The target was cypemycin cysteine dehydrogenase (decarboxylating) from Mycobacteriales.

Target sequence: MNLVLVVTGAVSSAFMPYWANWLRMQRPDIDTHYLITPSAAKFVSADSIRTVSGGAVDVDAWTGTADPLHVRLGDWMDGMIVYPCTLHYFSRLALGIVDSPSLLAHASTDVPLVVAPGLPPGAFENQPYLTHRETLRRRSDIVVVEPTPARSAASTRSAYGAAPLTDAIERLDAA

Starting minibinder sequence: SDPYAGLSRAEQIALTEQRLSRTQTAIKALQERLANIQRRYAEEGDEEYAALIEILKEAIAHLRRQEKGLKERLKRLS

Here is the predicted structure of the unmutated complex.
């Protein structure tokens, strides 16, 4: 399975090397192409992810080159996960804004998208989030995975405010 | 599926060495992220950093156990 994994600028993105290792160890059947948003770069290093995963890593931004990253990803991917997903990314997705390679890639295909919001406490009860969640829930190609009570001693691996990546993978497998 | 299924002893050694190297790289990456988040917590005092620090420590400890298991597997294969 060809997965595009978008890492957005929540503090829990610092945890991504753990998940990159987990995917290689536990799901070697998944080929992952990472996209790191500019805001995530302060918490996670593209070089660290590239070395741990052995896979492709790009910046989720238009770099001023002729590289049609969104086309290449759209032709290659079987599914997309946004993990963690900031409220900023979540809102742009809900409003149909396609101002990044990842947003345009998804909008240009019919592949399943799993979104795992990584928000501080209280934000999940906030009107901007709740309104956008209802918009996204009307889409048959989008799944929103919210944090749930701990399933194991490693539940703290949900990395503050987001569901474990394993939950997002399970939802993508079921699509 | 079992990534070791159907591999020769030499192939099992190579795979285990690759997994060990990736695990050690991930530990180093998480230690660097932990140090970065600890500096931010000291500067800003935000309690969301304090929770993340504990989670990163737990992740490093988990990967240390995984590293130990891979080292033991290499010893058995040698």
């Amino acid at each position: 399975m060809n997965l595009v994994l978008v890492v957005t600028g929540a503090v829990s993105s610092a945890f991504m090397p753990y998940w990159a290792n987990w995917l290689r160890m536990q799901r070697p059947d998944i080929d992952t192409h990472y996209l790191i948003t500019p805001s995530a770069a302060k918490f996670v290093s593209a070089d660290s992810i590239r070395t741990v995963s052995g896979g492709a890593v790009d910046v989720d931004a238009w770099t001023g080159t002729a590289d049609p990253l969104h086309v290449r990803l759209g032709d290659w991917m079987d599914g997309m996960i946004v993990y963690p997903c900031t409220l900023h990314y979540f809102s742009r997705l809900a409003l149909g804004i396609v101002d990044s390679p990842s947003l345009l890639a998804h909008a240009s295909t019919d592949v399943p998208l799993v979104v795992a919001p990584g928000l501080p406490p209280g934000a999940f009860e906030n009107q901007p989030y709740l309104t956008h969640r209802e918009t996204l829930r009307r889409r048959s190609d989008i799944v929103v995975v919210e944090p749930t009570p701990a399933r194991s001693a490693a539940s703290t691996r949900s990395a503050y405010g987001a569901a474990p990546l394993t939950d997002a993978i399970e939802r993508l497998d079921a699509a | 599926s079992d990534p070791y299924a159907g591999l020769s002893r030499a192939e099992q050694i190579a795979l285990t060495e690759q997994r060990l190297s990736r695990t050690q790289t991930a530990i180093k990456a998480l230690q660097e992220r932990l140090a970065n988040i600890q500096r931010r917590y000291a500067e800003e005092g935000d309690e969301e950093y304090a929770a993340l620090i504990e989670i990163l420590k737990e992740a490093i400890a988990h990967l240390r156990r995984q590293e130990k298991g891979l080292k033991e597997r290499l010893k058995r294969l040698s």

All structures and binding outcomes described here were computed, and none has been confirmed by experiment.

As a result of the first edit, Ala59Met in helix 2 of the binder, a large amount of predicted affinity was gained. Alanine had touched only target Phe15, whereas methionine lay against target Phe15, Tyr18 and Trp19. Binder Leu52 also reached target Phe15, and binder His62 formed a hydrogen bond to target Tyr18. The long, flexible, nonpolar side chain probably filled space among the aromatic rings that a methyl group had left empty. This variant became the current lead.

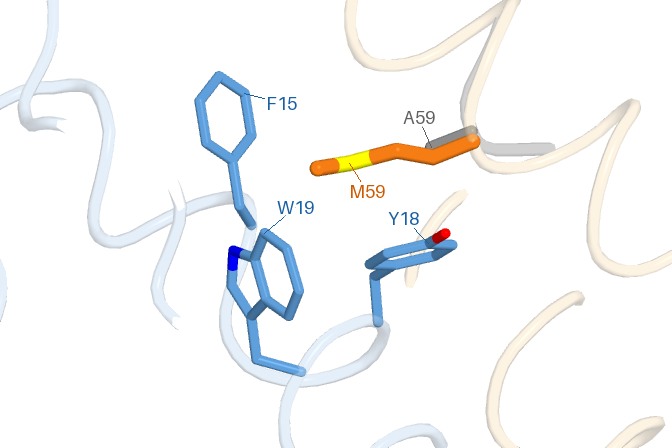
Ala59Met, with the old side chain in gray, the new one in orange and target Phe15, Tyr18 and Trp19 in blue. These views use one predicted model apiece and draw its polar contacts as dashes; the text follows the consensus of the predictions, so the two can differ.

Predicted affinity after Leu70Tyr, further along helix 2, stood about level with that of the current lead. Leucine had only grazed target Met25, and tyrosine rested against it. Gains elsewhere, including contact between binder Ile37 and target Ala14, may have been offset by losses, including the hydrogen bond from binder Gln66 to target Asn21. The edit was not retained.

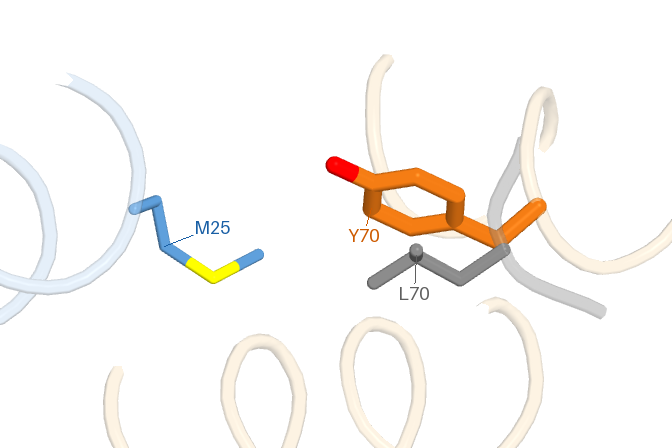
Leu70Tyr beside target Met25.

Introducing Glu58Asp into helix 2 left the binder's modelled affinity essentially unchanged. Glutamate had formed a salt bridge with target Arg157, while aspartate, one methylene shorter, made no lasting contact. The bridge therefore seemed to contribute little. The current lead kept Glu58.

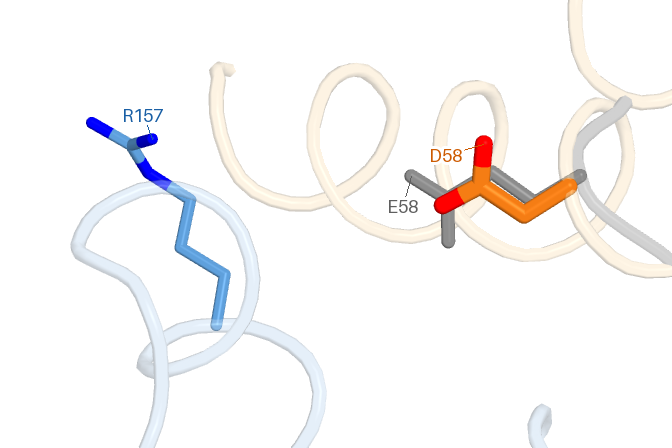
Glu58Asp with target Arg157.

The next step examined Met59Phe, which greatly diminished predicted binding. The binder shifted, and the phenylalanine met target Pro17, Tyr18, Asn21 and Val52, giving up methionine's contacts with target Phe15 and Trp19. Binder Thr25 and Ala26 both left target Val52, and new salt bridges to target Lys42 did not compensate. A rigid ring apparently could not settle where the flexible chain had, so Met59 stayed.

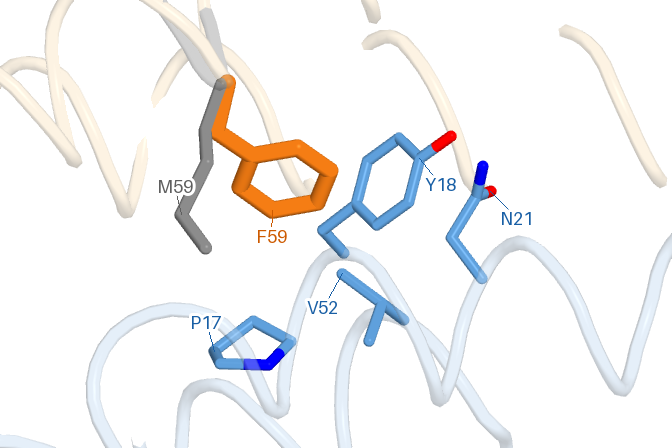
Met59Phe with target Pro17, Tyr18, Asn21 and Val52, the old binder superimposed on the new pose.

With Thr25Val in helix 1, computed affinity was neither appreciably gained nor lost. These similarly shaped side chains both sat against target Thr51 and Val52, suggesting that the binder's threonine hydroxyl was dispensable. A distant contact between binder Glu48 and target Val11 lapsed at no evident cost. The current lead was unchanged.

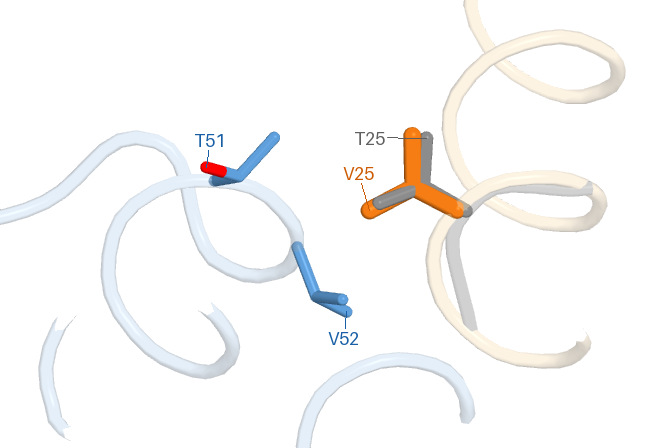
Thr25Val beside target Thr51 and Val52.

Expected affinity after Arg22Lys, also in helix 1, stood far below that of the current lead. Both residues placed a positive charge near target Arg24. Lysine additionally touched that residue and hydrogen-bonded to the backbone of target Thr51, while binder Gln66 lost contact with target Met25. Lysine's more concentrated charge may have been harder to tolerate there, but the contacts did not clearly explain so large a drop. Arg22 was kept.

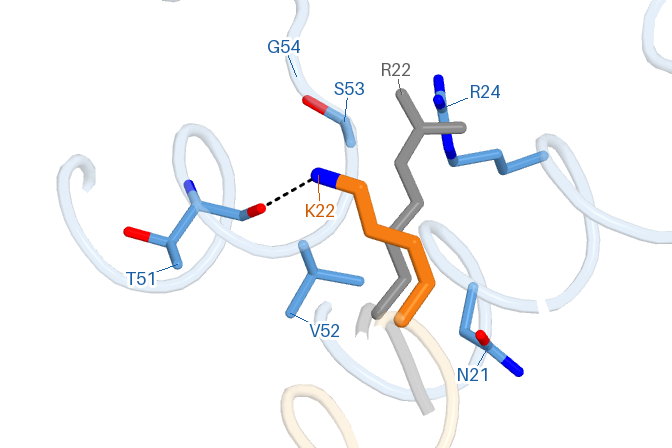
Arg22Lys with target Asn21, Arg24, Thr51 and Val52.

Introducing Arg19Tyr into helix 1 sharply lowered predicted affinity. Arginine had lain against target Met25 and donated a hydrogen bond to its backbone. With tyrosine, the binder adopted a different pose, placing the ring against target Pro68, Val71 and Arg72. Arginine's reach and hydrogen bonding may have helped to hold the original orientation, and the edit was dropped.

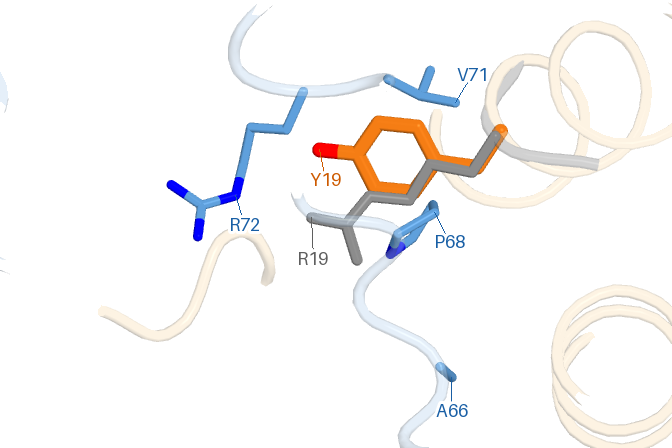
Arg19Tyr with target Ala66, Pro68, Val71 and Arg72, the old binder superimposed on the new pose.

Gln66His was then examined in helix 2, and modelled binding was diminished by it. Histidine preserved glutamine's contact with target Met25 but not its hydrogen bond to target Asn21. The ring presumably could not position a polar atom as the flexible amide had. Gln66 remained.

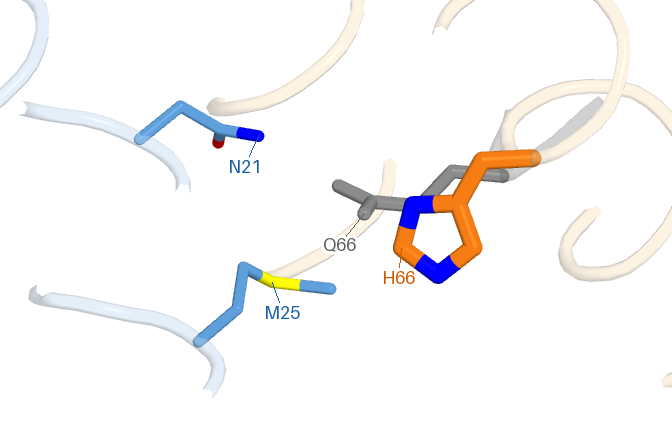
Gln66His beside target Asn21 and Met25.

As a result of Leu63Arg in helix 2, much predicted affinity was lost. Leucine had rested on target Tyr18, whereas the arginine variant could not be placed reliably on the target. No new contacts could therefore be interpreted, although burying a long, charged side chain at a nonpolar contact was a plausible cause. The edit was discarded.

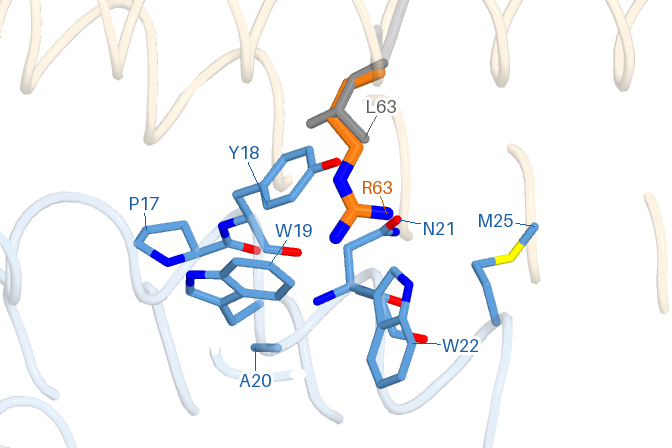
Leu63Arg laid onto the earlier design's pose, with target residues including Tyr18, Asn21, Trp22 and Met25.

Computed affinity after Leu30Val in helix 1 fell far below that of the current lead. Leucine had touched target Pro17 and Tyr18, and with valine no dependable binding arrangement emerged. Nonpolar character alone seemed insufficient: valine is shorter and, being branched next to the backbone, less suited to a helix. Leu30 was retained.

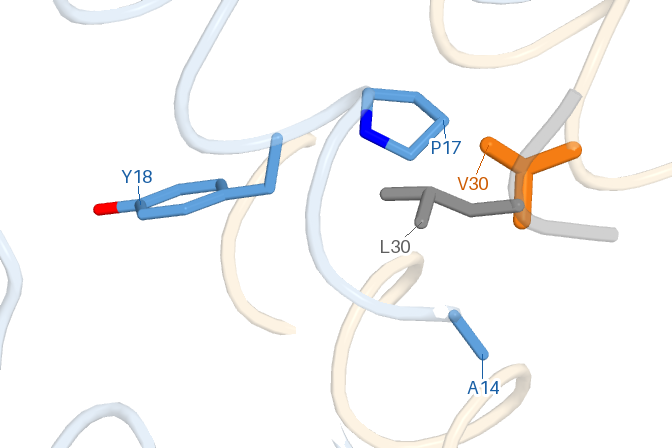
Leu30Val with target Ala14, Pro17 and Tyr18.

Introducing Leu70Asn into the binder greatly lowered its predicted affinity. Asparagine, like leucine, only brushed target Met25. Binder Gln66 lost its contact with that methionine, although binder Arg33 gained contacts with target Ala14 and the backbone of target Phe43. A polar residue with low helix propensity might have unsettled this end of helix 2, but its direct contacts explained little. The edit was not carried forward.

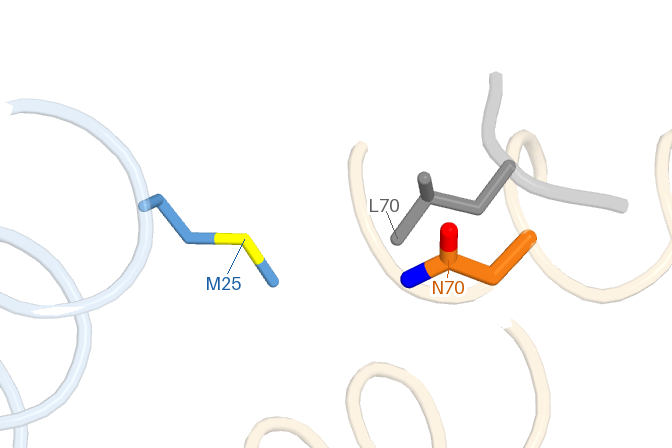
Leu70Asn beside target Met25.

The following step examined Arg19Val, and expected binding was strongly diminished. Valine still touched target Met25, but its side chain could not supply arginine's hydrogen bond to the target backbone. Together with the tyrosine result, this suggested that nonpolar contact could not replace arginine's length and polar tip. Arg19 stayed.

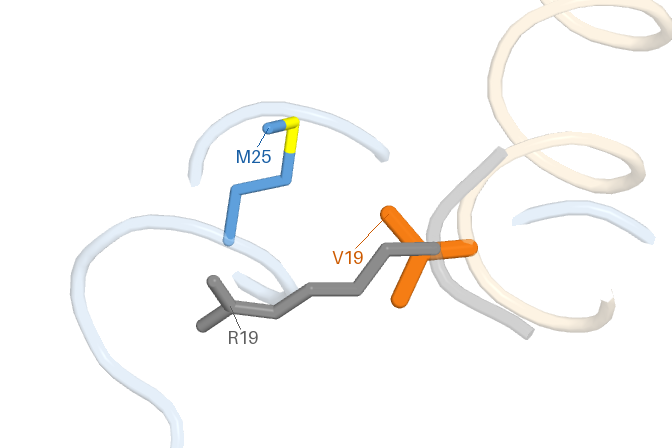
Arg19Val beside target Met25.

With Asn36Ser in helix 1, predicted affinity showed no real gain or loss. Asparagine had made only glancing contact with target Lys42, and serine had no consistent partner. Elsewhere, binder Ile55 came to touch target Thr156. Position 36 appeared to matter little in this design, and the current lead kept asparagine.

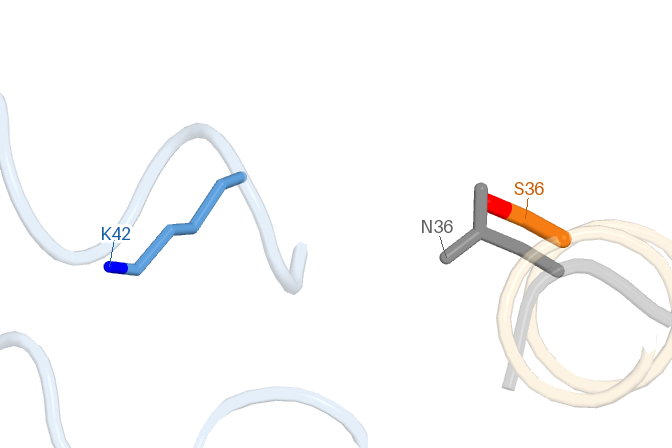
Asn36Ser with target Lys42.

Modelled affinity after Leu70Val stood below that of the current lead. Contact with target Met25 remained marginal, while distant binder Glu48 exchanged its contact with target Val11 for a backbone hydrogen bond to target Tyr160. These changes offered no clear explanation, though valine, like asparagine, favors a helix less than leucine does. The edit was set aside.

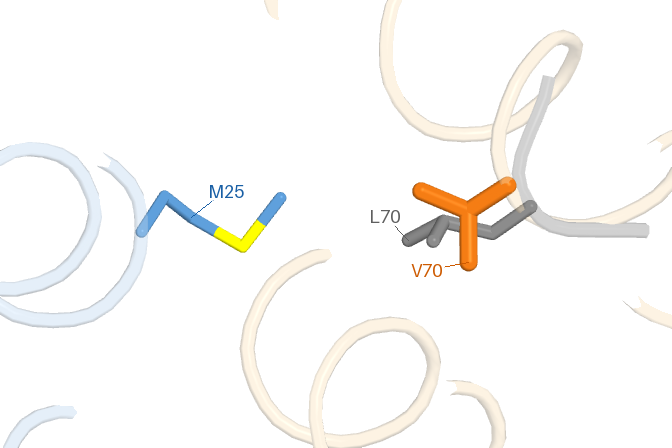
Leu70Val beside target Met25.

Introducing Leu52Lys into helix 2 raised the binder's predicted affinity. Leucine had touched target Val11, Ala14 and Phe15. Lysine lay along target Val11, Ser12 and Phe15 and hydrogen-bonded to the backbone of target Tyr160. Its methylene chain probably preserved much of the nonpolar contact while its amine added a polar anchor. In helix 1, binder Arg33 and Ile37 both reached target Ala14, and the arginine hydrogen-bonded to the backbone of target Phe43. This variant, carrying Met59 and Lys52, became the current lead.

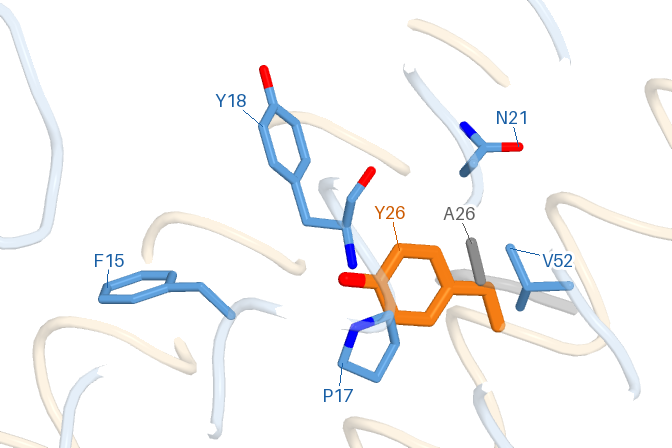

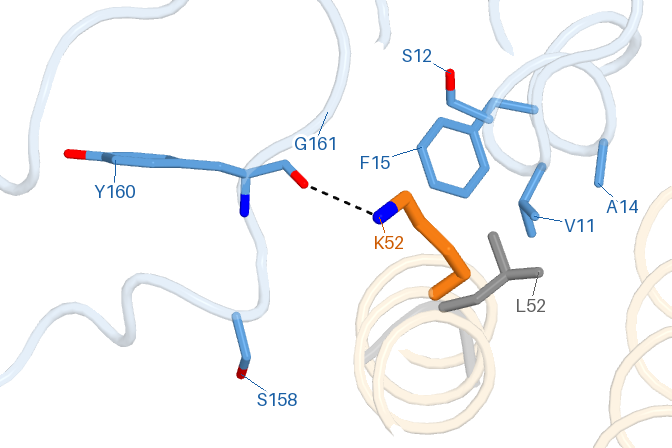

Leu52Lys with target Val11, Ser12, Ala14, Phe15 and Tyr160.

Leu70Tyr, made this time alongside Lys52, resulted in a large loss of computed affinity. Leucine's faint contact with target Met25 gave way to a tyrosine with no stable partner, and the binder shifted. Binder Ala26, His62 and Gln66 lost their contacts with target Val52, Tyr18 and Met25, respectively. Because the same edit had earlier been neutral, tolerance of the bulky ring appeared to depend on the rest of the binder. Leu70 was kept.

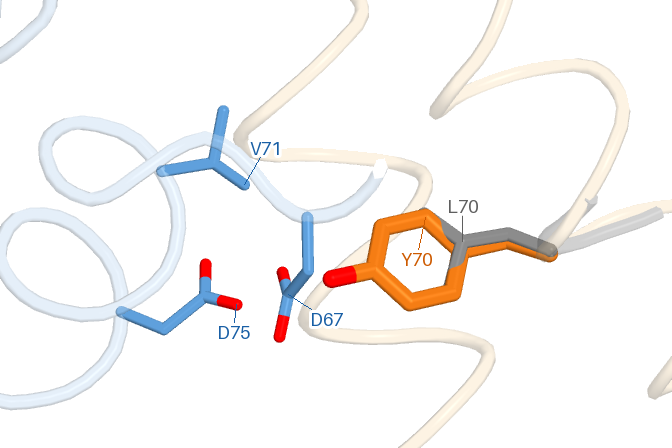
Leu70Tyr with target Asp67, Val71 and Asp75, the old binder superimposed on the new pose.

Predicted affinity after Arg40Leu in helix 1 stood above that of the current lead. Both side chains lay against target Lys42 and Phe43, but leucine did so without a positive charge, which probably relieved repulsion from the lysine. Consistent with this, target Lys42 gained a salt bridge with binder Glu44 and a hydrogen bond between its backbone and binder Asn36. Binder Arg33 also reached target Pro17. The edit was retained.

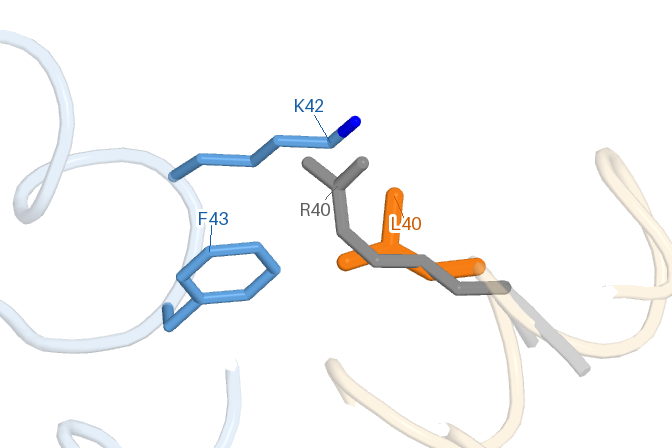
Arg40Leu beside target Lys42 and Phe43.

The best design overall combined Ala59Met, Leu52Lys and Arg40Leu. Its interface was modelled with confidence, and it was predicted to bind far better than the starting design.

Final sequence: SDPYAGLSRAEQIALTEQRLSRTQTAIKALQERLANIQRLYAEEGDEEYAAKIEILKEMIAHLRRQEKGLKERLKRLS

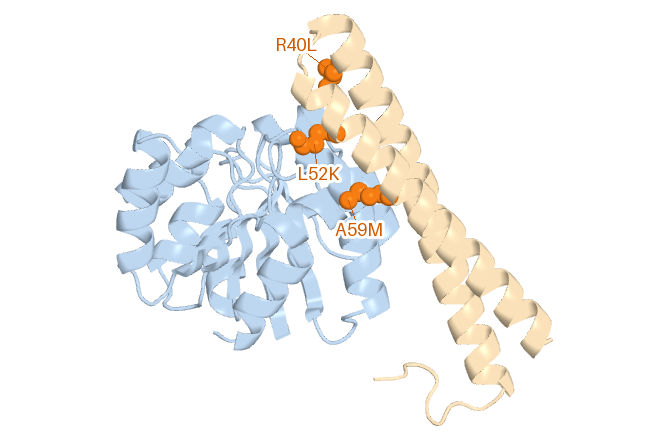
The final complex, with the target in pale blue, the binder in pale orange and side chains that differ from the start as orange spheres.

Taken together, the predictions favored a closely fitted nonpolar center: flexible methionine at binder position 59 against target Phe15, Tyr18 and Trp19, and leucines at binder positions 30 and 63 against target Tyr18. Around it, they favored binder Lys52 reaching the backbone of target Tyr160 and uncharged binder Leu40 beside target Lys42 and Phe43. Near target Arg24 and Met25, they preferred binder Arg19, Arg22, Gln66 and Leu70, although the hydrogen bonds of Arg19 and Gln66 did not persist in the final model. Conservative edits at binder positions 25, 36 and 58 made little difference. The predictions disfavored aromatic rings at binder positions 19, 26 and 59, arginine at 63, shorter side chains at 19, 22 and 30, histidine at 66, and asparagine, valine or, once Lys52 was present, tyrosine at 70.